Shaping a nanobody against a DUF3006 protein

The target was a DUF3006 domain-containing protein from Bacillaceae, possibly just one domain of it. The binding site lay mostly along its strands, with adjoining loops and a helix.

Target sequence: MKGVLDRIEDGKYAVIIAEEVNKQFVILKDRLPNESQVSDWFDLQVEGDKIIDIQFDQLTTREKEAQIKNTRQRVQRKKTGSKFKRKK

Starting nanobody: QVQLVESGGGLVQAGGSLRLSCAASGFTFPIVYSYWYRQAPGKEREWVAAIETETGKTRYADSVKGRFTISRDNAKNTVYLQMNSLKPEDTAVYYCNVLSKLDDLNFLLYWGQGTQVTVSA

Here is the predicted structure of the unmutated complex.
Amino acid sequence: MKGVLDRIEDGKYAVIIAEEVNKQFVILKDRLPNESQVSDWFDLQVEGDKIIDIQFDQLTTREKEAQIKNTRQRVQRKKTGSKFKRKK
Amino acid sequence: QVQLVESGGGLVQAGGSLRLSCAASGFTFPIVYSYWYRQAPGKEREWVAAIETETGKTRYADSVKGRFTISRDNAKNTVYLQMNSLKPEDTAVYYCNVLSKLDDLNFLLYWGQGTQVTVSA
């Protein structure tokens, strides 16, 4: 299933949203593929509330970036990219 | 059934104090962090304070540092927010949020339903 990196809590915890199942998963950020960024998309294998495997989905990430650029000239996603505190 | 129930909100004059409580029940996995967040009308939800269960270490947003104190009672599985020197800018719905450890690699976030705090001038 598809998931998006929504935020990093306390510099340690990656919150991943899977909209297909209306669910969020939380893992240690060190489990993320190298150089992962907020708003990156992933292919997830899950069992219940656990992520078993996570892989970067470059195609979906690029499609979502292109969709945002075509719809709006700038990103106004204060919630998505800075949900719990304002990032610099 | 996991529940987080916030209480202690209300109307208070500027310069006043309130103490919020968040009672956790039904948790089968350990709570490792507890947080307070707030959301004012028309604004994004913002982090206010955090406490680590095992160490008691606390962190605060700059806007509340020195005025608010987060604490927890492990026996009651309850986290508190003592709010002193309240300002109209502190008016918001306050949410309790906890991070529960499912295993070494997976965690769960739970949110309360919120309690209203209104600070009048």

Numbering runs sequentially along each chain, without an antibody scheme. All structures and outcomes here were computed by a predictive model, not measured.

At the start, the nanobody's CDR3 loop covered the target's Tyr13 and Val26 to Leu28 and reached Arg31, Asp49 and Lys50. CDR1, CDR2 and a framework tyrosine met the target's Glu9 and Asp10. Every replacement was made in the nanobody, on the best design so far.

We began in CDR3 with Leu105→Ile/Phe107→Gln. Leu105 had touched the target's Arg31, while Phe107 lay against Tyr13, Val26, Ile27 and Leu28, its backbone hydrogen-bonded to Val26. The predicted effect was negative, and no reliable pose emerged. Polar glutamine may suit that greasy patch poorly, though either replacement could be responsible.

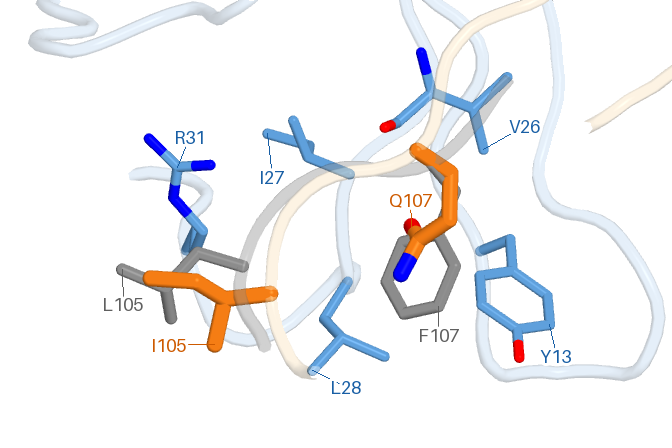
Leu105→Ile/Phe107→Gln near target Tyr13, Val26 to Leu28 and Arg31, with old side chains gray, new ones orange and target residues blue. The close-ups each come from a single predicted structure, whose polar contacts are dashed; the text goes by what most predictions agree on, which may be fewer bonds.

Leu109→His changed a CDR3 residue that rested on the target's Val15 and Val26. This was predicted to be very helpful, and it became the best design so far. Histidine hydrogen-bonded to Glu9, and in a shifted pose the nanobody's Glu52 formed a salt bridge with Lys12. A polar partner for the acid probably helped, as may the repositioning.

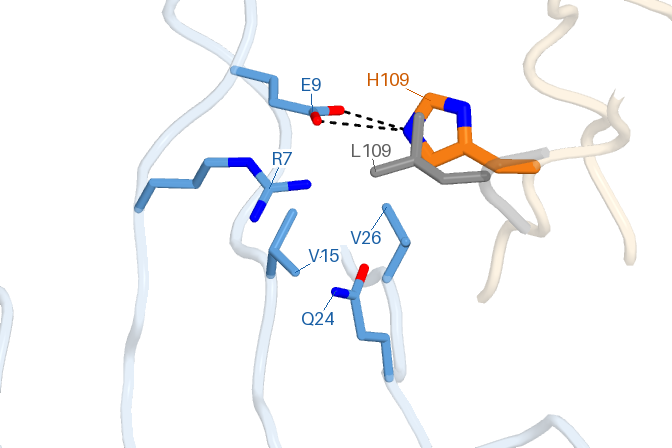
Leu109→His with target Arg7, Glu9, Val15, Gln24 and Val26.

Next door, Leu108→Ile altered a contact with the target's Asp49. It was predicted to be harmless, without gain, and was not kept. Isoleucine made the same contact, as its similar size would suggest.

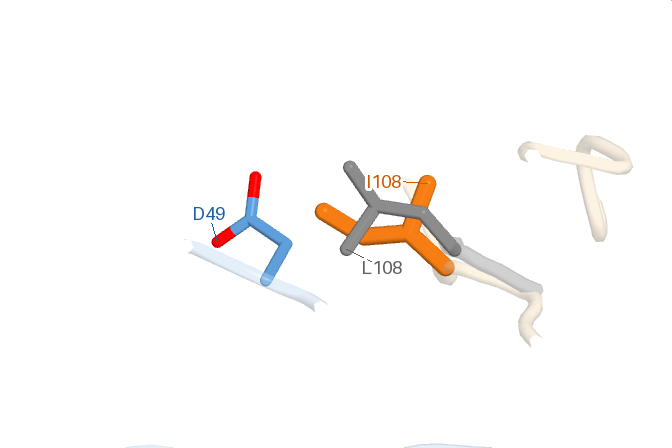
Leu108→Ile beside target Asp49.

Tyr33→Asn/Leu102→Gly/Phe107→Tyr involved CDR1's contact with the target's Asp10 and Tyr13, Leu102's with Asp49 and Lys50, and Phe107's hydrophobic patch. The predicted effect was strongly negative. The model could not place this variant confidently, perhaps because two side chains shrank while a hydroxyl entered the patch.

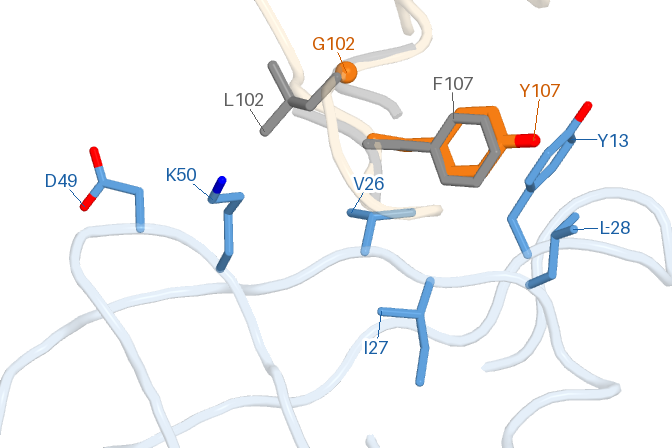
Leu102→Gly and Phe107→Tyr with target Tyr13, Val26 to Leu28, Asp49 and Lys50.

In Val32→Ile/Arg59→Gly/Phe107→Met, the valine had grazed the target's Tyr13, the CDR2 arginine had paired with Asp10, and the phenylalanine had covered its patch. Together these were predicted to be harmful. Methionine preserved the patch contacts and isoleucine leaned on Tyr13, but the pose moved. Arg59's salt bridge was gone, along with the nanobody's Tyr35 and Glu52 contacts, which may explain the cost.

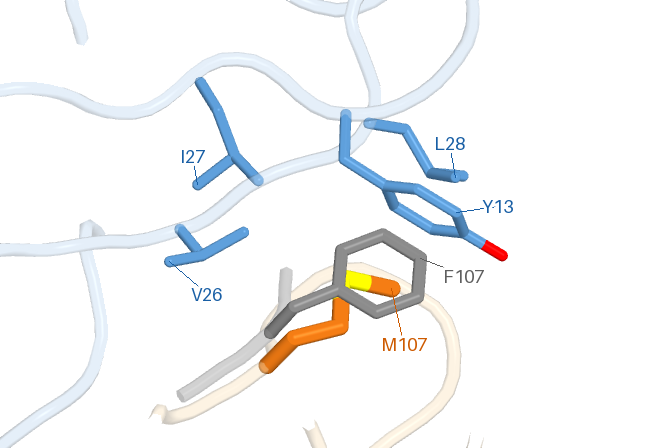
Phe107→Met at target Tyr13 and Val26 to Leu28, with the old binder laid onto the new pose.

Then came Tyr33→Phe/Leu105→Tyr/Leu108→Gly, at residues touching the target's Asp10 and Tyr13, Arg31, and Asp49, respectively. The predicted effect was neutral. Phe33 kept its packing, Tyr105 made a backbone hydrogen bond with Leu28, and Gly108 let go of Asp49, suggesting that this contact was dispensable.

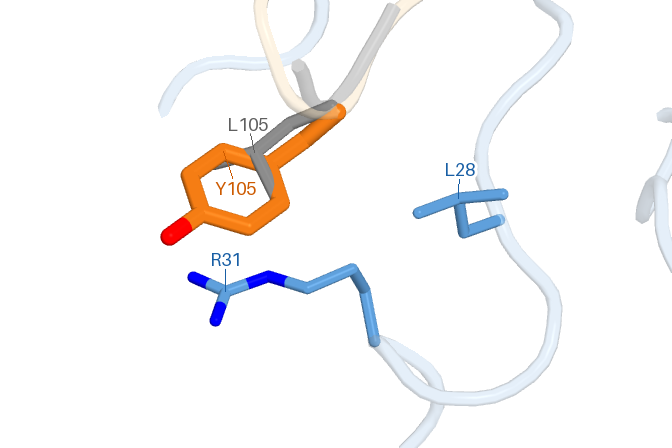
Leu105→Tyr near target Leu28 and Arg31.

Leu105→Tyr was also tried alone, replacing the leucine that packed and backbone-bonded against the target's Arg31. It was predicted to be harmless but no better, so it too was set aside. Tyrosine still lay on Arg31 and bonded to Leu28's backbone, while both its own and Asn106's hydrogen bonds to Arg31 were absent. Gains and losses apparently cancelled.

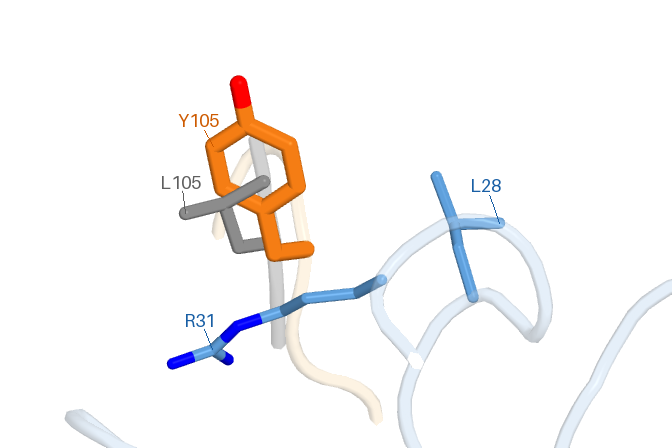
The single replacement Leu105→Tyr with target Leu28 and Arg31.

Asn106→Phe/His109→Gly addressed two polar CDR3 residues. Asn106 had rested on the target's Lys50 and hydrogen-bonded to Arg31 and the Ile51 backbone, and His109 had bonded to Glu9. The prediction was sharply negative, with no dependable pose. Neither new residue has a side chain able to make those bonds.

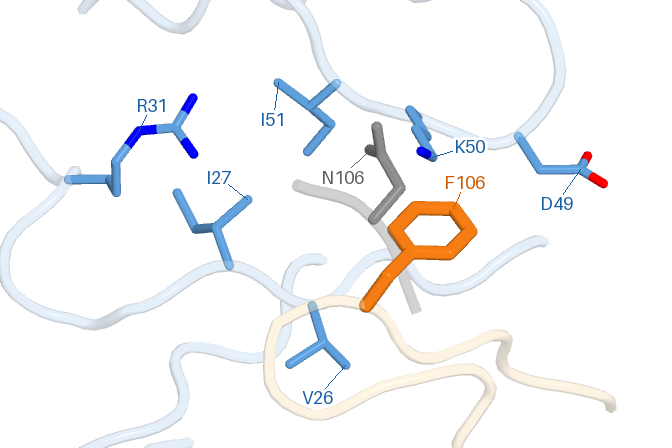
Asn106→Phe among target Val26, Ile27, Arg31 and Asp49 to Ile51.

Leu102→Gln changed the residue lying across the target's Asp49 and Lys50, and was predicted to be harmful. Glutamine only brushed Lys50, the pose shifted, and the hydrogen bonds to Arg31 disappeared despite new contacts at Ile27 and Leu28. A compact nonpolar residue may seat this loop better.

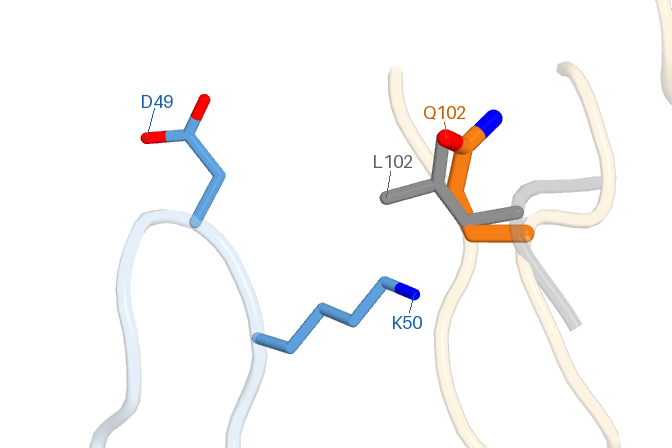
Leu102→Gln beside target Asp49 and Lys50.

Asp103→Ser/Asn106→Leu/Phe107→Tyr covered a salt bridge to the target's Lys50, the asparagine's hydrogen bonds and the hydrophobic patch. A large negative effect was predicted, and the binding mode became uncertain. Losing charge and hydrogen bonding together is a plausible cause, though the replacements cannot be separated.

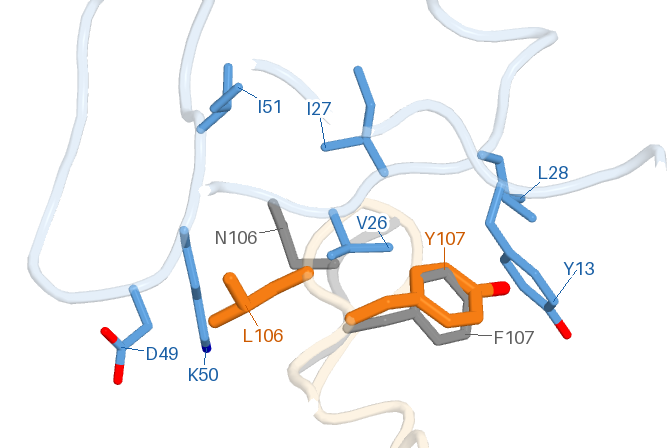
Asn106→Leu and Phe107→Tyr laid onto the earlier design's pose, with target Tyr13, Val26 to Leu28 and Asp49 to Ile51.

Asn106→Tyr singled out the link to the target's Arg31, Lys50 and Ile51. This alone was predicted to be very harmful, leaving no trustworthy pose. A bulky ring probably cannot fit where the short amide reaches the target's backbone.

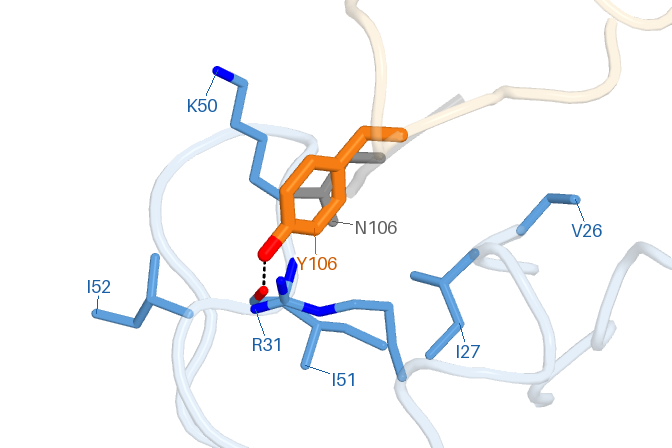
Asn106→Tyr among target Val26, Ile27, Arg31 and Lys50 to Ile52.

Leu105→Glu/Phe107→Ile returned to the contacts with the target's Arg31 and hydrophobic patch. The predicted effect was heavily negative, again without a settled pose. Glutamate might have paired with arginine, but a charge beside Leu28, or a smaller branched residue on the patch, may have cost more.

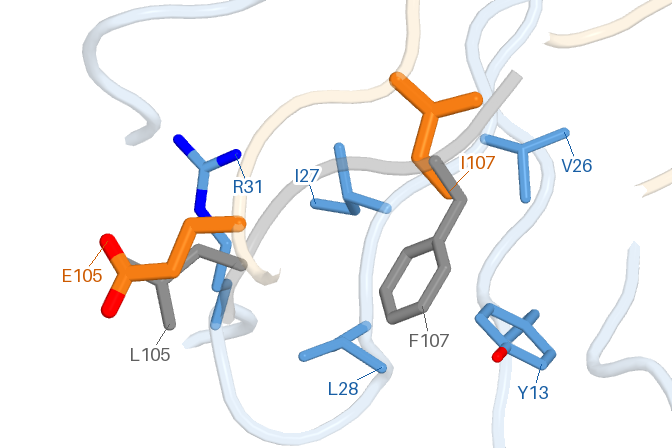
Leu105→Glu/Phe107→Ile with target Tyr13, Val26 to Leu28 and Arg31.

Tyr35→Thr/Asn106→Tyr/Leu108→Arg changed a CDR1 hydrogen bond to the target's Asp10, the asparagine link and the Asp49 contact. The combination was predicted to be severely harmful and could not be placed reliably. Tyr106 had done that by itself, so little can be said of the other two.

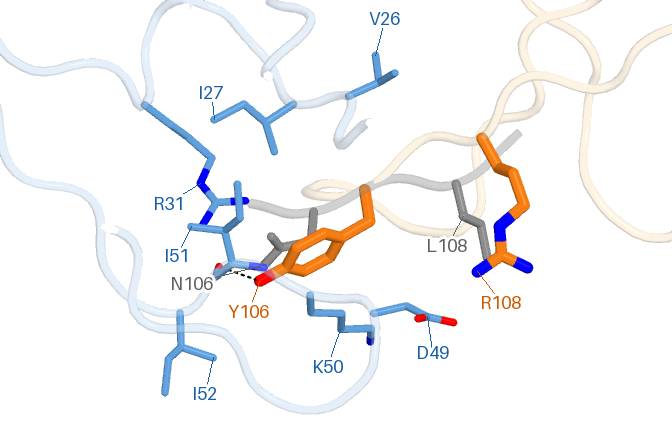
Asn106→Tyr and Leu108→Arg near target Val26, Ile27, Arg31 and Asp49 to Ile52.

With Tyr35→Glu/Phe107→Met, the original residues had touched the target's Asp10 and the hydrophobic patch. Here the predicted effect was negative. Methionine again held the patch, but the pose shifted and Glu35 left Asp10, merely skimming Arg86. Repulsion between the acids is plausible, although methionine may also be a weaker substitute for the ring.

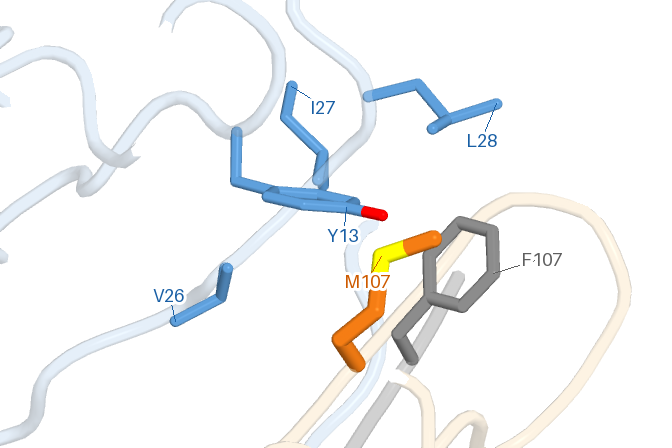
Phe107→Met against target Tyr13 and Val26 to Leu28.

Glu52→Met/Leu102→Phe/Asn106→Gln altered CDR2's salt bridge to the target's Lys12 and the CDR3 contacts around Asp49 to Ile51. It was predicted to be very harmful, and no convincing pose was found. Glutamine keeps the amide but lengthens its reach, so the geometry at 106 may be strict, though the other replacements cloud that reading.

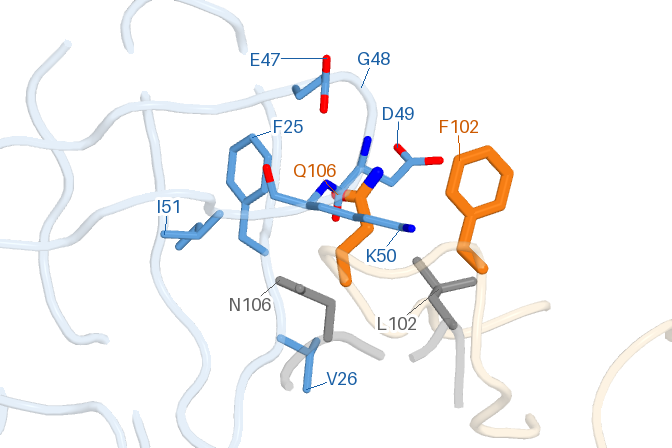
Leu102→Phe and Asn106→Gln laid onto the earlier design's pose, with target Phe25, Val26 and Glu47 to Ile51.

Leu102→Pro revisited the contact with the target's Asp49 and Lys50. The predicted effect was strongly negative, with the pose unresolved. Proline is nonpolar, but it restricts the backbone and lacks an amide hydrogen, so it may have distorted CDR3.

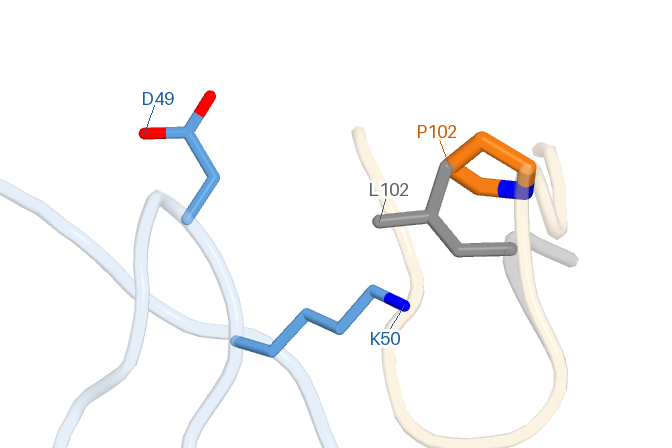
Leu102→Pro near target Asp49 and Lys50.

Phe29→Gly/Leu105→Trp paired a CDR1 residue that had no lasting target contact with the leucine on the target's Arg31. This was predicted to be helpful and became the best design so far. In a shifted pose, tryptophan spread over Ile27, Leu28, Arg31, Ile51 and Ile52 and backbone-bonded to Leu28, while Asn106 lost its bond to Arg31. The broad ring probably covered more nonpolar surface than leucine or tyrosine, though Gly29, still out of contact, may have contributed indirectly.

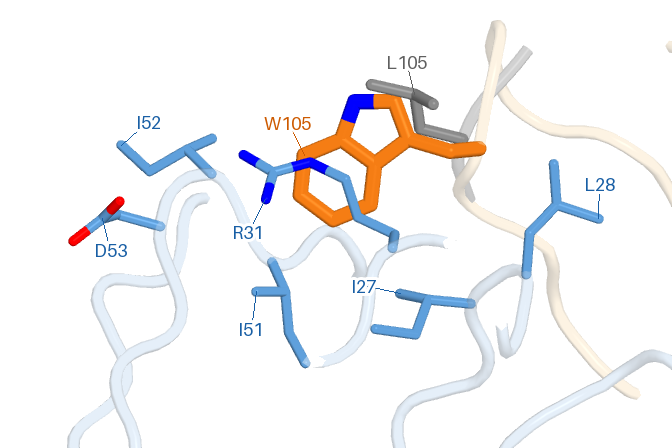
Leu105→Trp among target Ile27, Leu28, Arg31 and Ile51 to Asp53.

On that background came Glu52→Ala/Lys101→Leu/Leu102→Val. Glu52 had paired with the target's Lys12, Lys101 had no stable contact, and Leu102 lay on Asp49 and Lys50. The predicted effect was positive, and all three were kept. Ala52 and Val102 scarcely reached the target, and Leu101 stayed clear. As the pose moved, the nanobody's Val32 settled on Tyr13 and Tyr33 gained contacts with Glu9 and Asp10, while Tyr35 and Arg59 lost their bonds to Asp10. These exchanges do not clearly explain the gain.

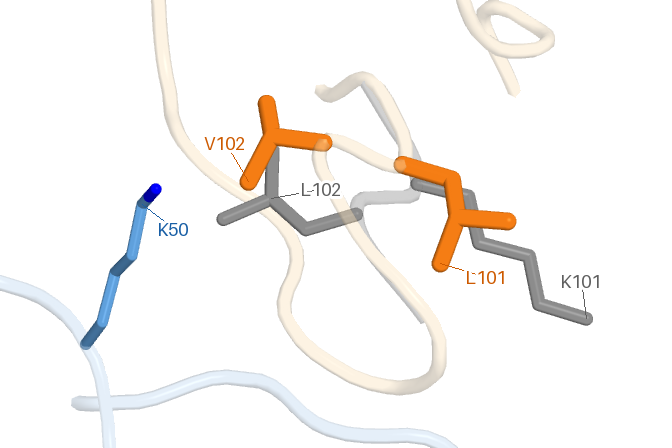
Lys101→Leu and Leu102→Val near target Lys50, with the old binder laid onto the new pose.

That variant was the best overall, carrying Phe29→Gly/Glu52→Ala/Lys101→Leu/Leu102→Val/Leu105→Trp/Leu109→His. Its interface was modelled with confidence and predicted to be far better than the starting one.

Final nanobody: QVQLVESGGGLVQAGGSLRLSCAASGFTGPIVYSYWYRQAPGKEREWVAAIATETGKTRYADSVKGRFTISRDNAKNTVYLQMNSLKPEDTAVYYCNVLSLVDDWNFLHYWGQGTQVTVSA

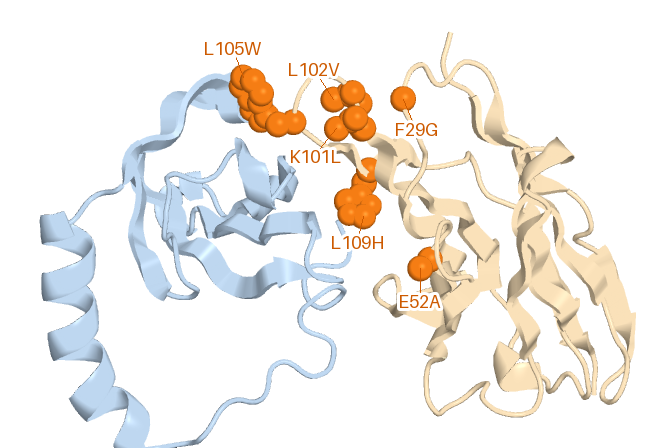
The whole final complex, with the target pale blue, the binder pale orange and side chains that differ from the start as orange spheres.

So what does this target want? The predictions favor a CDR3 with three central residues: tryptophan at 105 over the target's Ile27, Leu28 and Arg31, asparagine at 106 bonding to the Ile51 backbone, and phenylalanine at 107 on Tyr13 and Val26 to Leu28. Backbone bonds to Val26 and Leu28 secure that stretch. Position 107 was never changed alone, but no variant that replaced it held its ground.

Around this core, the predictions favor an aromatic residue at 33 against the target's Asp10 and Tyr13, a compact aliphatic residue at 102, and histidine over leucine at 109, although its bond to Glu9 was not among the final contacts. In the final model, the nanobody's Val32 and Leu99 added nonpolar packing and Glu54 paired with Lys12, while position 108 appeared forgiving. The predictions argue against larger residues at 106, proline or glutamine at 102 and, less certainly, polar or branched residues at 107 and an acid at 35 facing the target's Asp10.